Client: The target is an ACT domain-containing protein from unclassified Euryarchaeota: MKQFNVFVEDKVGELARVTEALAQSAINIRGLATDKLGEKPAVKIITDDENSTRKALTRAGLAFEESEILLIDLIDRPGEIAKVAKRVAGADVNISSVFLIGKKDTPVAMAIVADDPKKAKKLLG

The starting minibinder is: SKVRRSELIPLRLSRRQFRRMVREFLEGIKEALPDAEIELIRKEKDGNDELYVYRVTFPNGNIMIATFALTPRDDDDDSQ

Consultant: All structures and binding outcomes here are computational predictions, not measurements.

Client: The first design edits the binder with L13F, E24L and I41W. What happens?

Consultant: Originally, Leu13 contacts target Val108, Ile41 grazes target Leu37, and helix residue Glu24 rests on target Pro78 while hydrogen-bonding to the Gly79 backbone. Predicted affinity falls sharply. Phe13 keeps its contact and Trp41 makes no lasting one. Leu24 meets target Ile81 but cannot make the hydrogen bond, and the binder's links to target Asp76 vanish. Those polar losses may explain the drop.

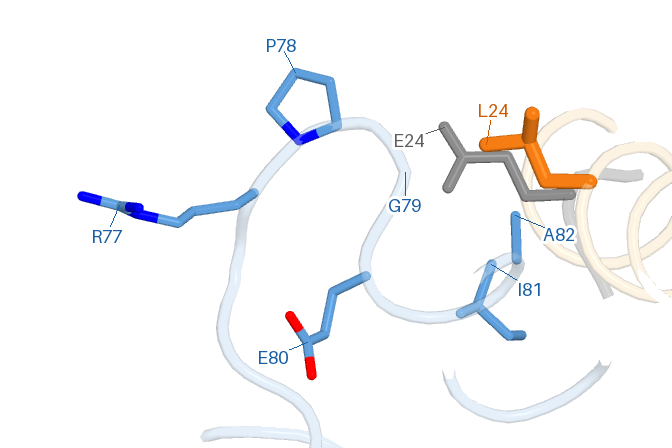
E24L beside target Pro78, Gly79 and Ile81, with the old side chain gray, the new orange and target residues blue. In every panel, a dashed line is a polar contact in that particular model; only those that persist from model to model count as bonds in the text.

Client: What about V3S, I9V and Q17R on the starting binder?

Consultant: Val3 touches target Asp49, Ile9 lies along target Gly102 to Lys104, and Gln17 hydrogen-bonds to target Asp76. Predicted affinity rises, making this the template for further edits. Ser3 loses its contact and Val9 preserves the old ones, while Arg17 forms a salt bridge with target Asp76. That charge pairing plausibly helps, though it isn't tested alone.

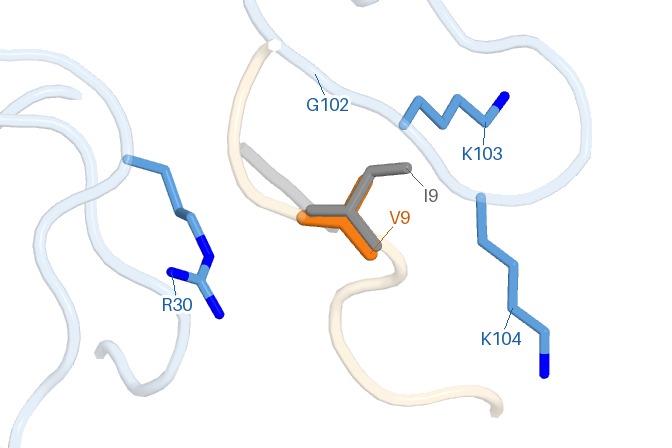
I9V beside target Gly102, Lys103 and Lys104.

Client: And V9H, G28D and A66P?

Consultant: Val9 pairs its backbone with target Gly102. Gly28 skims the target helix around Ala85, and Ala66 skims target Val98. These edits are expected to reduce affinity greatly, and no reliable binding arrangement emerges. Proline might disrupt the binder's third strand, but there are no contacts to confirm that.

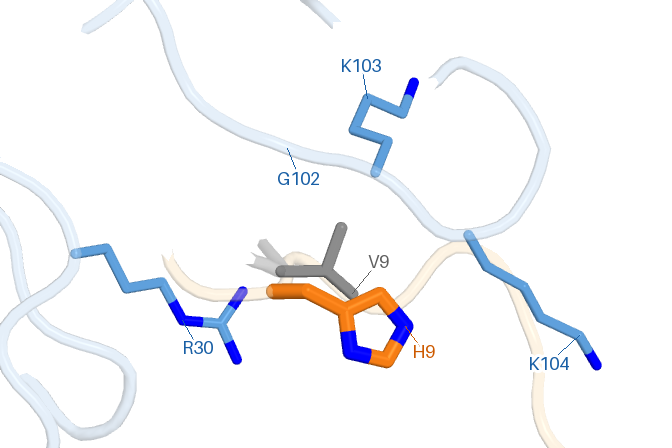
V9H near target Arg30 and Gly102 to Lys104.

Client: How do F18H, E24R and I63S fare?

Consultant: Phe18 contacts target Leu100, Glu24 bonds to target Gly79, and Ile63 brushes target Asn94 to Ser96. There is a large fall in predicted affinity. His18 keeps its contact and Ser63 stays peripheral, but Arg24 lacks the hydrogen bond, and binder Arg20 loses its bridge to target Asp76. An acid probably suits the start of this target helix better than a base.

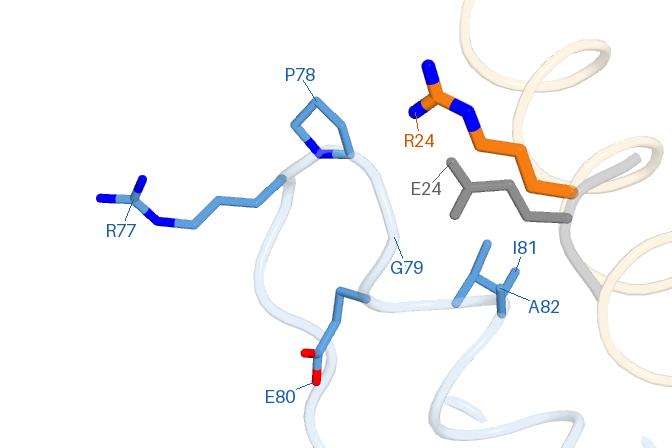
E24R beside target Pro78, Gly79 and Ile81.

Client: What do E7R, L11G and G28K do?

Consultant: Glu7 shares a backbone bond with target Lys104, Leu11 nestles against target Leu100 and Val108, and Gly28 lies near target Ala85. Predicted affinity falls steeply, with no dependable placement for the binder. Stripping leucine's nonpolar side chain or crowding the helix with lysine could be responsible.

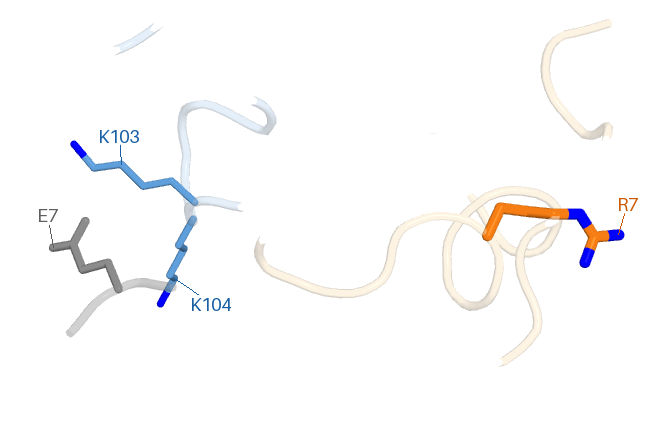
E7R near target Lys103 and Lys104, with the variant laid onto the earlier design's pose.

Client: How about I29T and I63V?

Consultant: Ile29 covers target Ala85 and Ala89, while Ile63 hardly reaches the target. Predicted affinity is about unchanged, so the template stays. Thr29 retains only target Ala89 and Val63 remains marginal, suggesting that both positions tolerate smaller side chains.

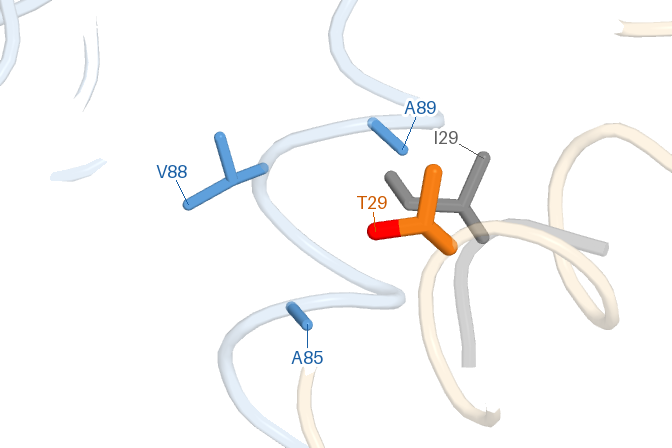
I29T facing target Ala85, Val88 and Ala89.

Client: And E31Q with R42K?

Consultant: Glu31 forms a salt bridge with target Lys86, and Arg42 hydrogen-bonds to target Thr34. Expected affinity holds steady, and neither edit is kept. Gln31 hydrogen-bonds to the same lysine, perhaps compensating for the lost charge, while Lys42 only grazes the threonine.

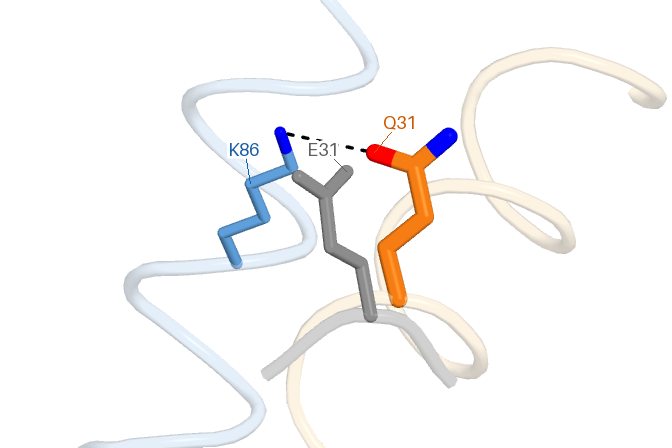
E31Q beside target Lys86.

Client: What comes of L33E, T57R and T67V?

Consultant: Leu33 touches target Ala89, and Thr57 has no stable partner. Thr67, in the third strand, sits against target Ala33 and Phe99. This design is expected to enhance affinity and becomes the template. Val67 keeps that packing and the backbone bonds to target Val98 and Leu100. Glu33 largely leaves target Ala89, which binder Phe58 now contacts, and Arg57 stays unengaged. Valine may better match its nonpolar neighbors, though the edits share the credit.

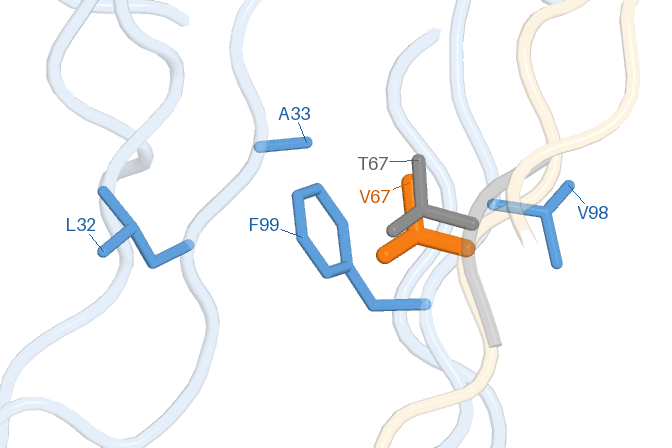
T67V among target Ala33, Val98 and Phe99.

Client: What about E7G and V9E?

Consultant: Glu7 forms a salt bridge with target Lys103, and Val9 follows target Gly102 to Lys104. Predicted affinity hardly moves, leaving the template as it is. The bridge disappears, but both positions keep their backbone bonds, which may matter more than their side chains.

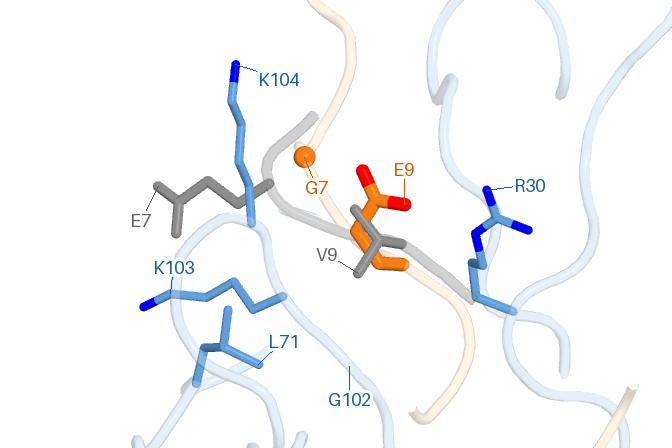
V9E and E7G along target Gly102, Lys103 and Lys104.

Client: Suppose V9I, R17Q and V67T restore the original residues?

Consultant: Val9 pairs with target Gly102, Arg17 with target Asp76, and Val67 with target Val98 and Leu100. Predicted affinity falls. Ile9 makes the same contacts, but Gln17 trades the salt bridge for a hydrogen bond, and Thr67 keeps only its bond to target Val98. This points toward positions 17 and 67 without separating them.

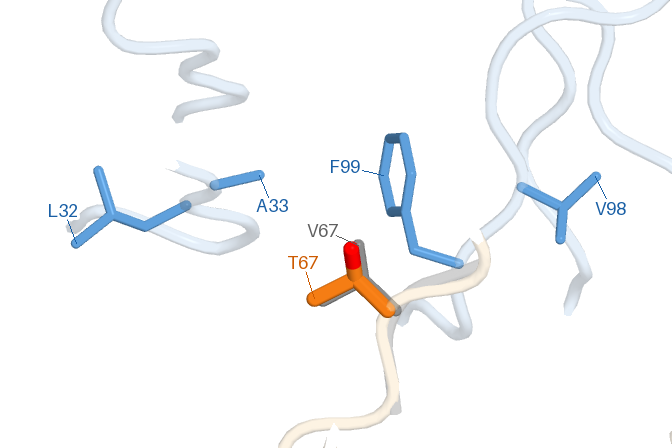
V67T among target Ala33, Val98 and Phe99.

Client: How do L8V, E24M and R73Q compare with the template?

Consultant: Leu8 fits against target Met1, Arg30 and Ile101, Glu24 bonds to target Gly79, and Arg73 has no steady contact. A large reduction in affinity is expected. The shorter Val8 misses target Arg30, Met24 packs without the hydrogen bond, and Gln73 stays free. Binder Arg20 again loses its salt bridge, so Glu24 may help position the helix.

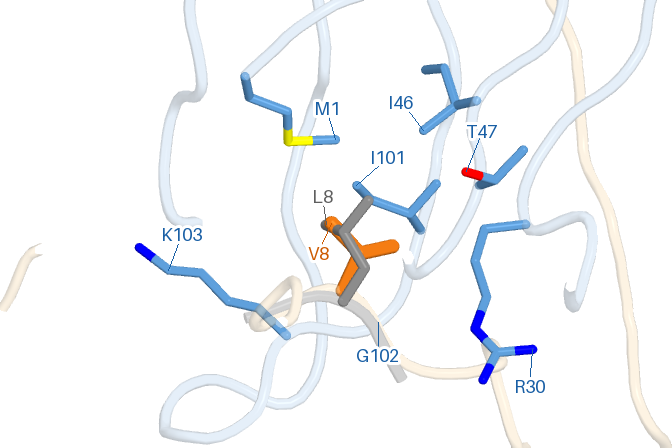
L8V beside target Met1, Arg30 and Ile101.

Client: And E7Y, I29E and M64I?

Consultant: Glu7 engages target Lys103 and Lys104, Ile29 touches target Ala85, and Met64 reaches target Val88, Ile95 and Val98. Predicted affinity falls a long way. Tyr7 relocates to target Ala23, Glu29 makes only glancing contact, and Ile64 misses target Val88. Loop displacement, charge beside a nonpolar patch and poorer packing could each contribute.

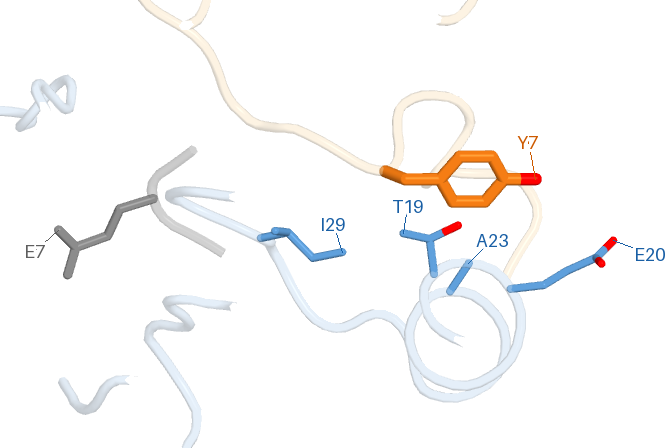
E7Y near target Thr19, Glu20 and Ala23, with the old binder laid onto the new pose.

Client: What do R42K and R73M change?

Consultant: Arg42, in the first strand, bonds to target Thr34, while Arg73 is off the interface. Predicted affinity stays level, and the template stands. Neither replacement holds a target contact, so that hydrogen bond looks dispensable.

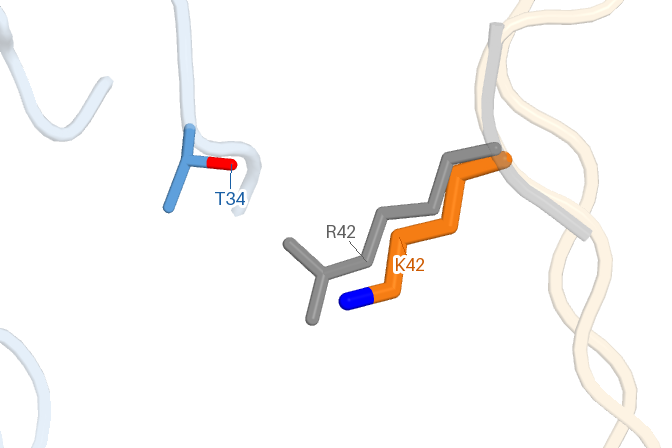
R42K near target Thr34.

Client: What about L8S with F58L?

Consultant: Leu8 contacts target Met1, Arg30 and Ile101, and Phe58 contacts target Ala89. The pair is expected to reduce affinity sharply. Ser8 retains only target Arg30, neighboring loop contacts are lost, and Leu58 scarcely reaches the alanine. Leu8 may anchor the loop, although it is never edited alone.

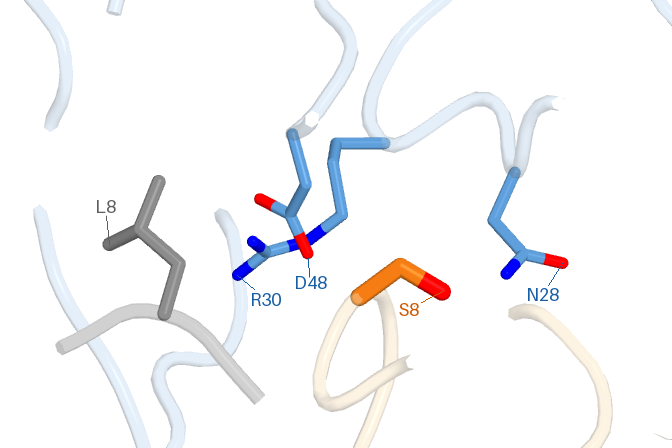
L8S near target Asn28, Arg30 and Asp48, with the old binder laid onto the new pose.

Client: And E7Q, L11F and N62K?

Consultant: Glu7 pairs with target Lys103, Leu11 touches target Val108, and Asn62 touches target Asn94. Here predicted affinity falls. Phe11 actually gains contacts, along target Leu100 to Gly102, and Lys62 keeps its neighbor. However, Gln7 loses the salt bridge and binder Met64 leaves target Val88. The bulkier ring might disturb packing elsewhere, but the contacts give no clear cause.

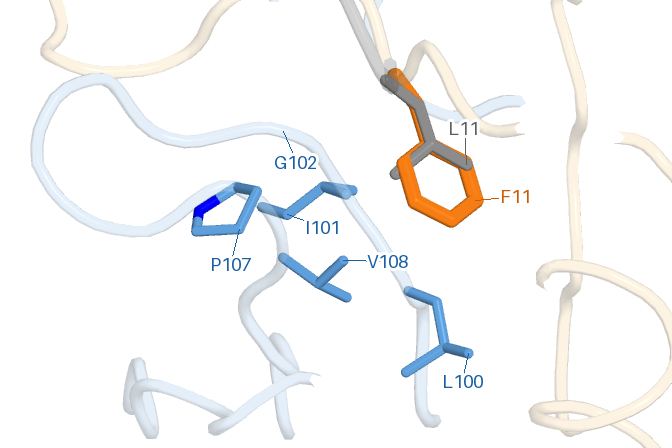
L11F among target Leu100, Ile101, Gly102 and Val108.

Client: How do R4A, R42K and D74E turn out?

Consultant: Arg4 brushes target Asp48, Asp49 and Asn51, Arg42 bonds to target Thr34, and Asp74 has no regular partner. No real change in affinity is predicted, and none is carried forward. Ala4 just grazes target Asp48 and the others sit free, suggesting that these side chains add little in this template.

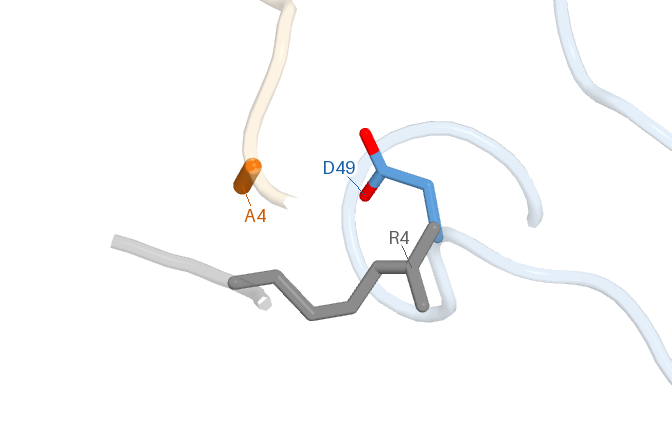
R4A near target Asp49, with the old binder laid onto the new pose.

Client: What happens with R20Y and F25P?

Consultant: Both lie in the helix, where Arg20 bridges to target Asp76 and Phe25 sits among target Ile81, Ala85, Val98 and Met110. Predicted affinity falls heavily, and the binder shifts. Tyr20 touches only target Pro78, and Pro25 only target Ile81. Proline probably distorts the helix and vacates a hydrophobic pocket, compounding the lost salt bridge.

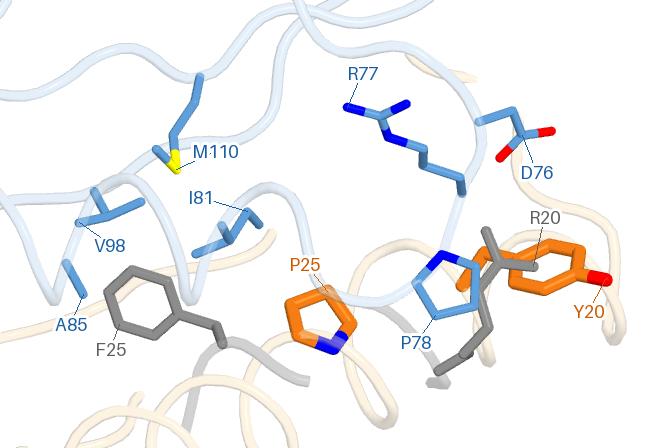
F25P and R20Y facing target Asp76, Pro78, Ile81, Ala85, Val98 and Met110.

Client: And R5H with V53E?

Consultant: Arg5 lies near the like charge of target Lys104, and Val53, in the second strand, has no persistent contact. Predicted affinity rises, and both edits join the template. His5 settles against target Met1, bonding to target Glu50 and the Asp48 backbone, while binder Ser3 engages target Glu50 and Asn51. Glu53 hydrogen-bonds to target Thr34 and the backbones of Thr34 and Asp35. Relieved repulsion and new bonds at either site could explain the gain.

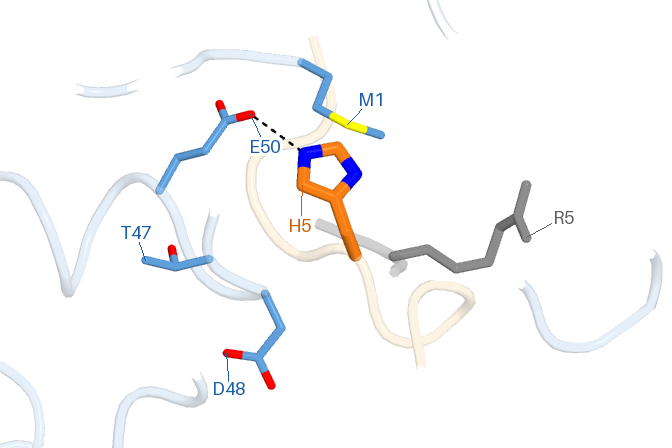
R5H beside target Met1, Asp48 and Glu50, with the old binder laid onto the new pose.

Client: What about E31Y and N62I?

Consultant: Glu31 bridges to target Lys86, and Asn62 touches target Asn94 while bonding to the Ile95 backbone. Expected affinity is much the same, so the template is retained. Both replacements keep the packing without the polar bonds, which therefore seem optional.

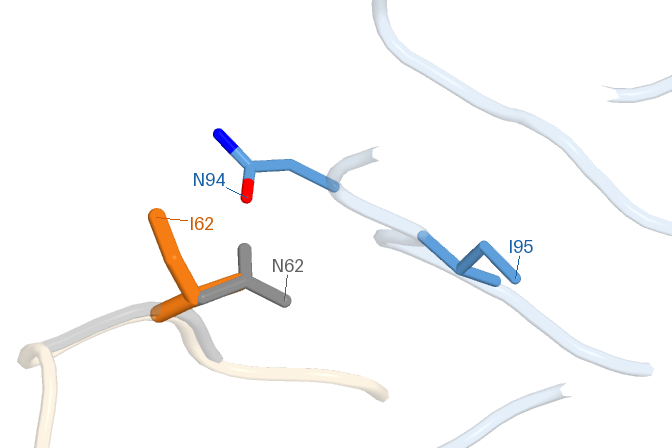
N62I beside target Asn94 and Ile95.

Client: Which design is best overall?

Consultant: The one carrying V3S, R5H, I9V, Q17R, L33E, V53E, T57R and T67V. Its interface is confidently modelled, and its predicted affinity is far above the starting binder's: SKSRHSELVPLRLSRRRFRRMVREFLEGIKEAEPDAEIELIRKEKDGNDELYEYRVRFPNGNIMIAVFALTPRDDDDDSQ

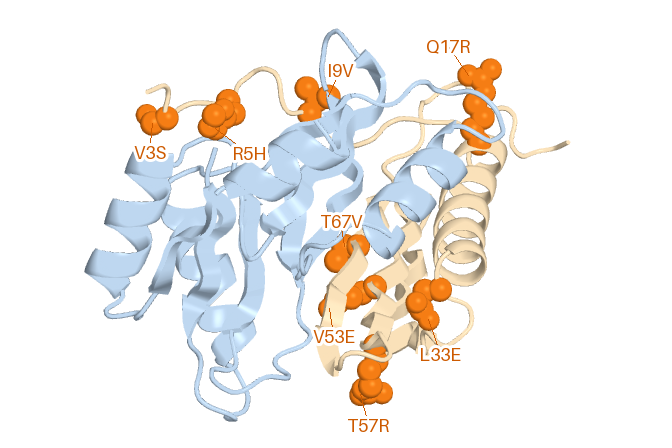
The final complex, with the target pale blue, the binder pale orange and side chains that differ from the start as orange spheres.

Client: So what does this target want from a binder?

Consultant: With edits always grouped, individual roles are inferences. The predictions favor backbone pairing from binder positions 7, 9, 65 and 67 along target Ser96 to Lys104, supported by nonpolar binder side chains: Leu8 and Leu11 in the loop, Phe25 in the helix, and Met64 and Val67 in the strand.

Around that core, they favor positive Arg17 and Arg20 beside target Asp76, acidic Glu24 at target Gly79, acidic Glu53 at target Thr34, and hydrogen-bonding His5 at target Glu50. Binder positions 31 and 42 appear tolerant. The predictions argue against replacing Glu24, shrinking the loop leucines, placing charge at binder positions 28 or 29, or putting proline in the contacting helix or strand.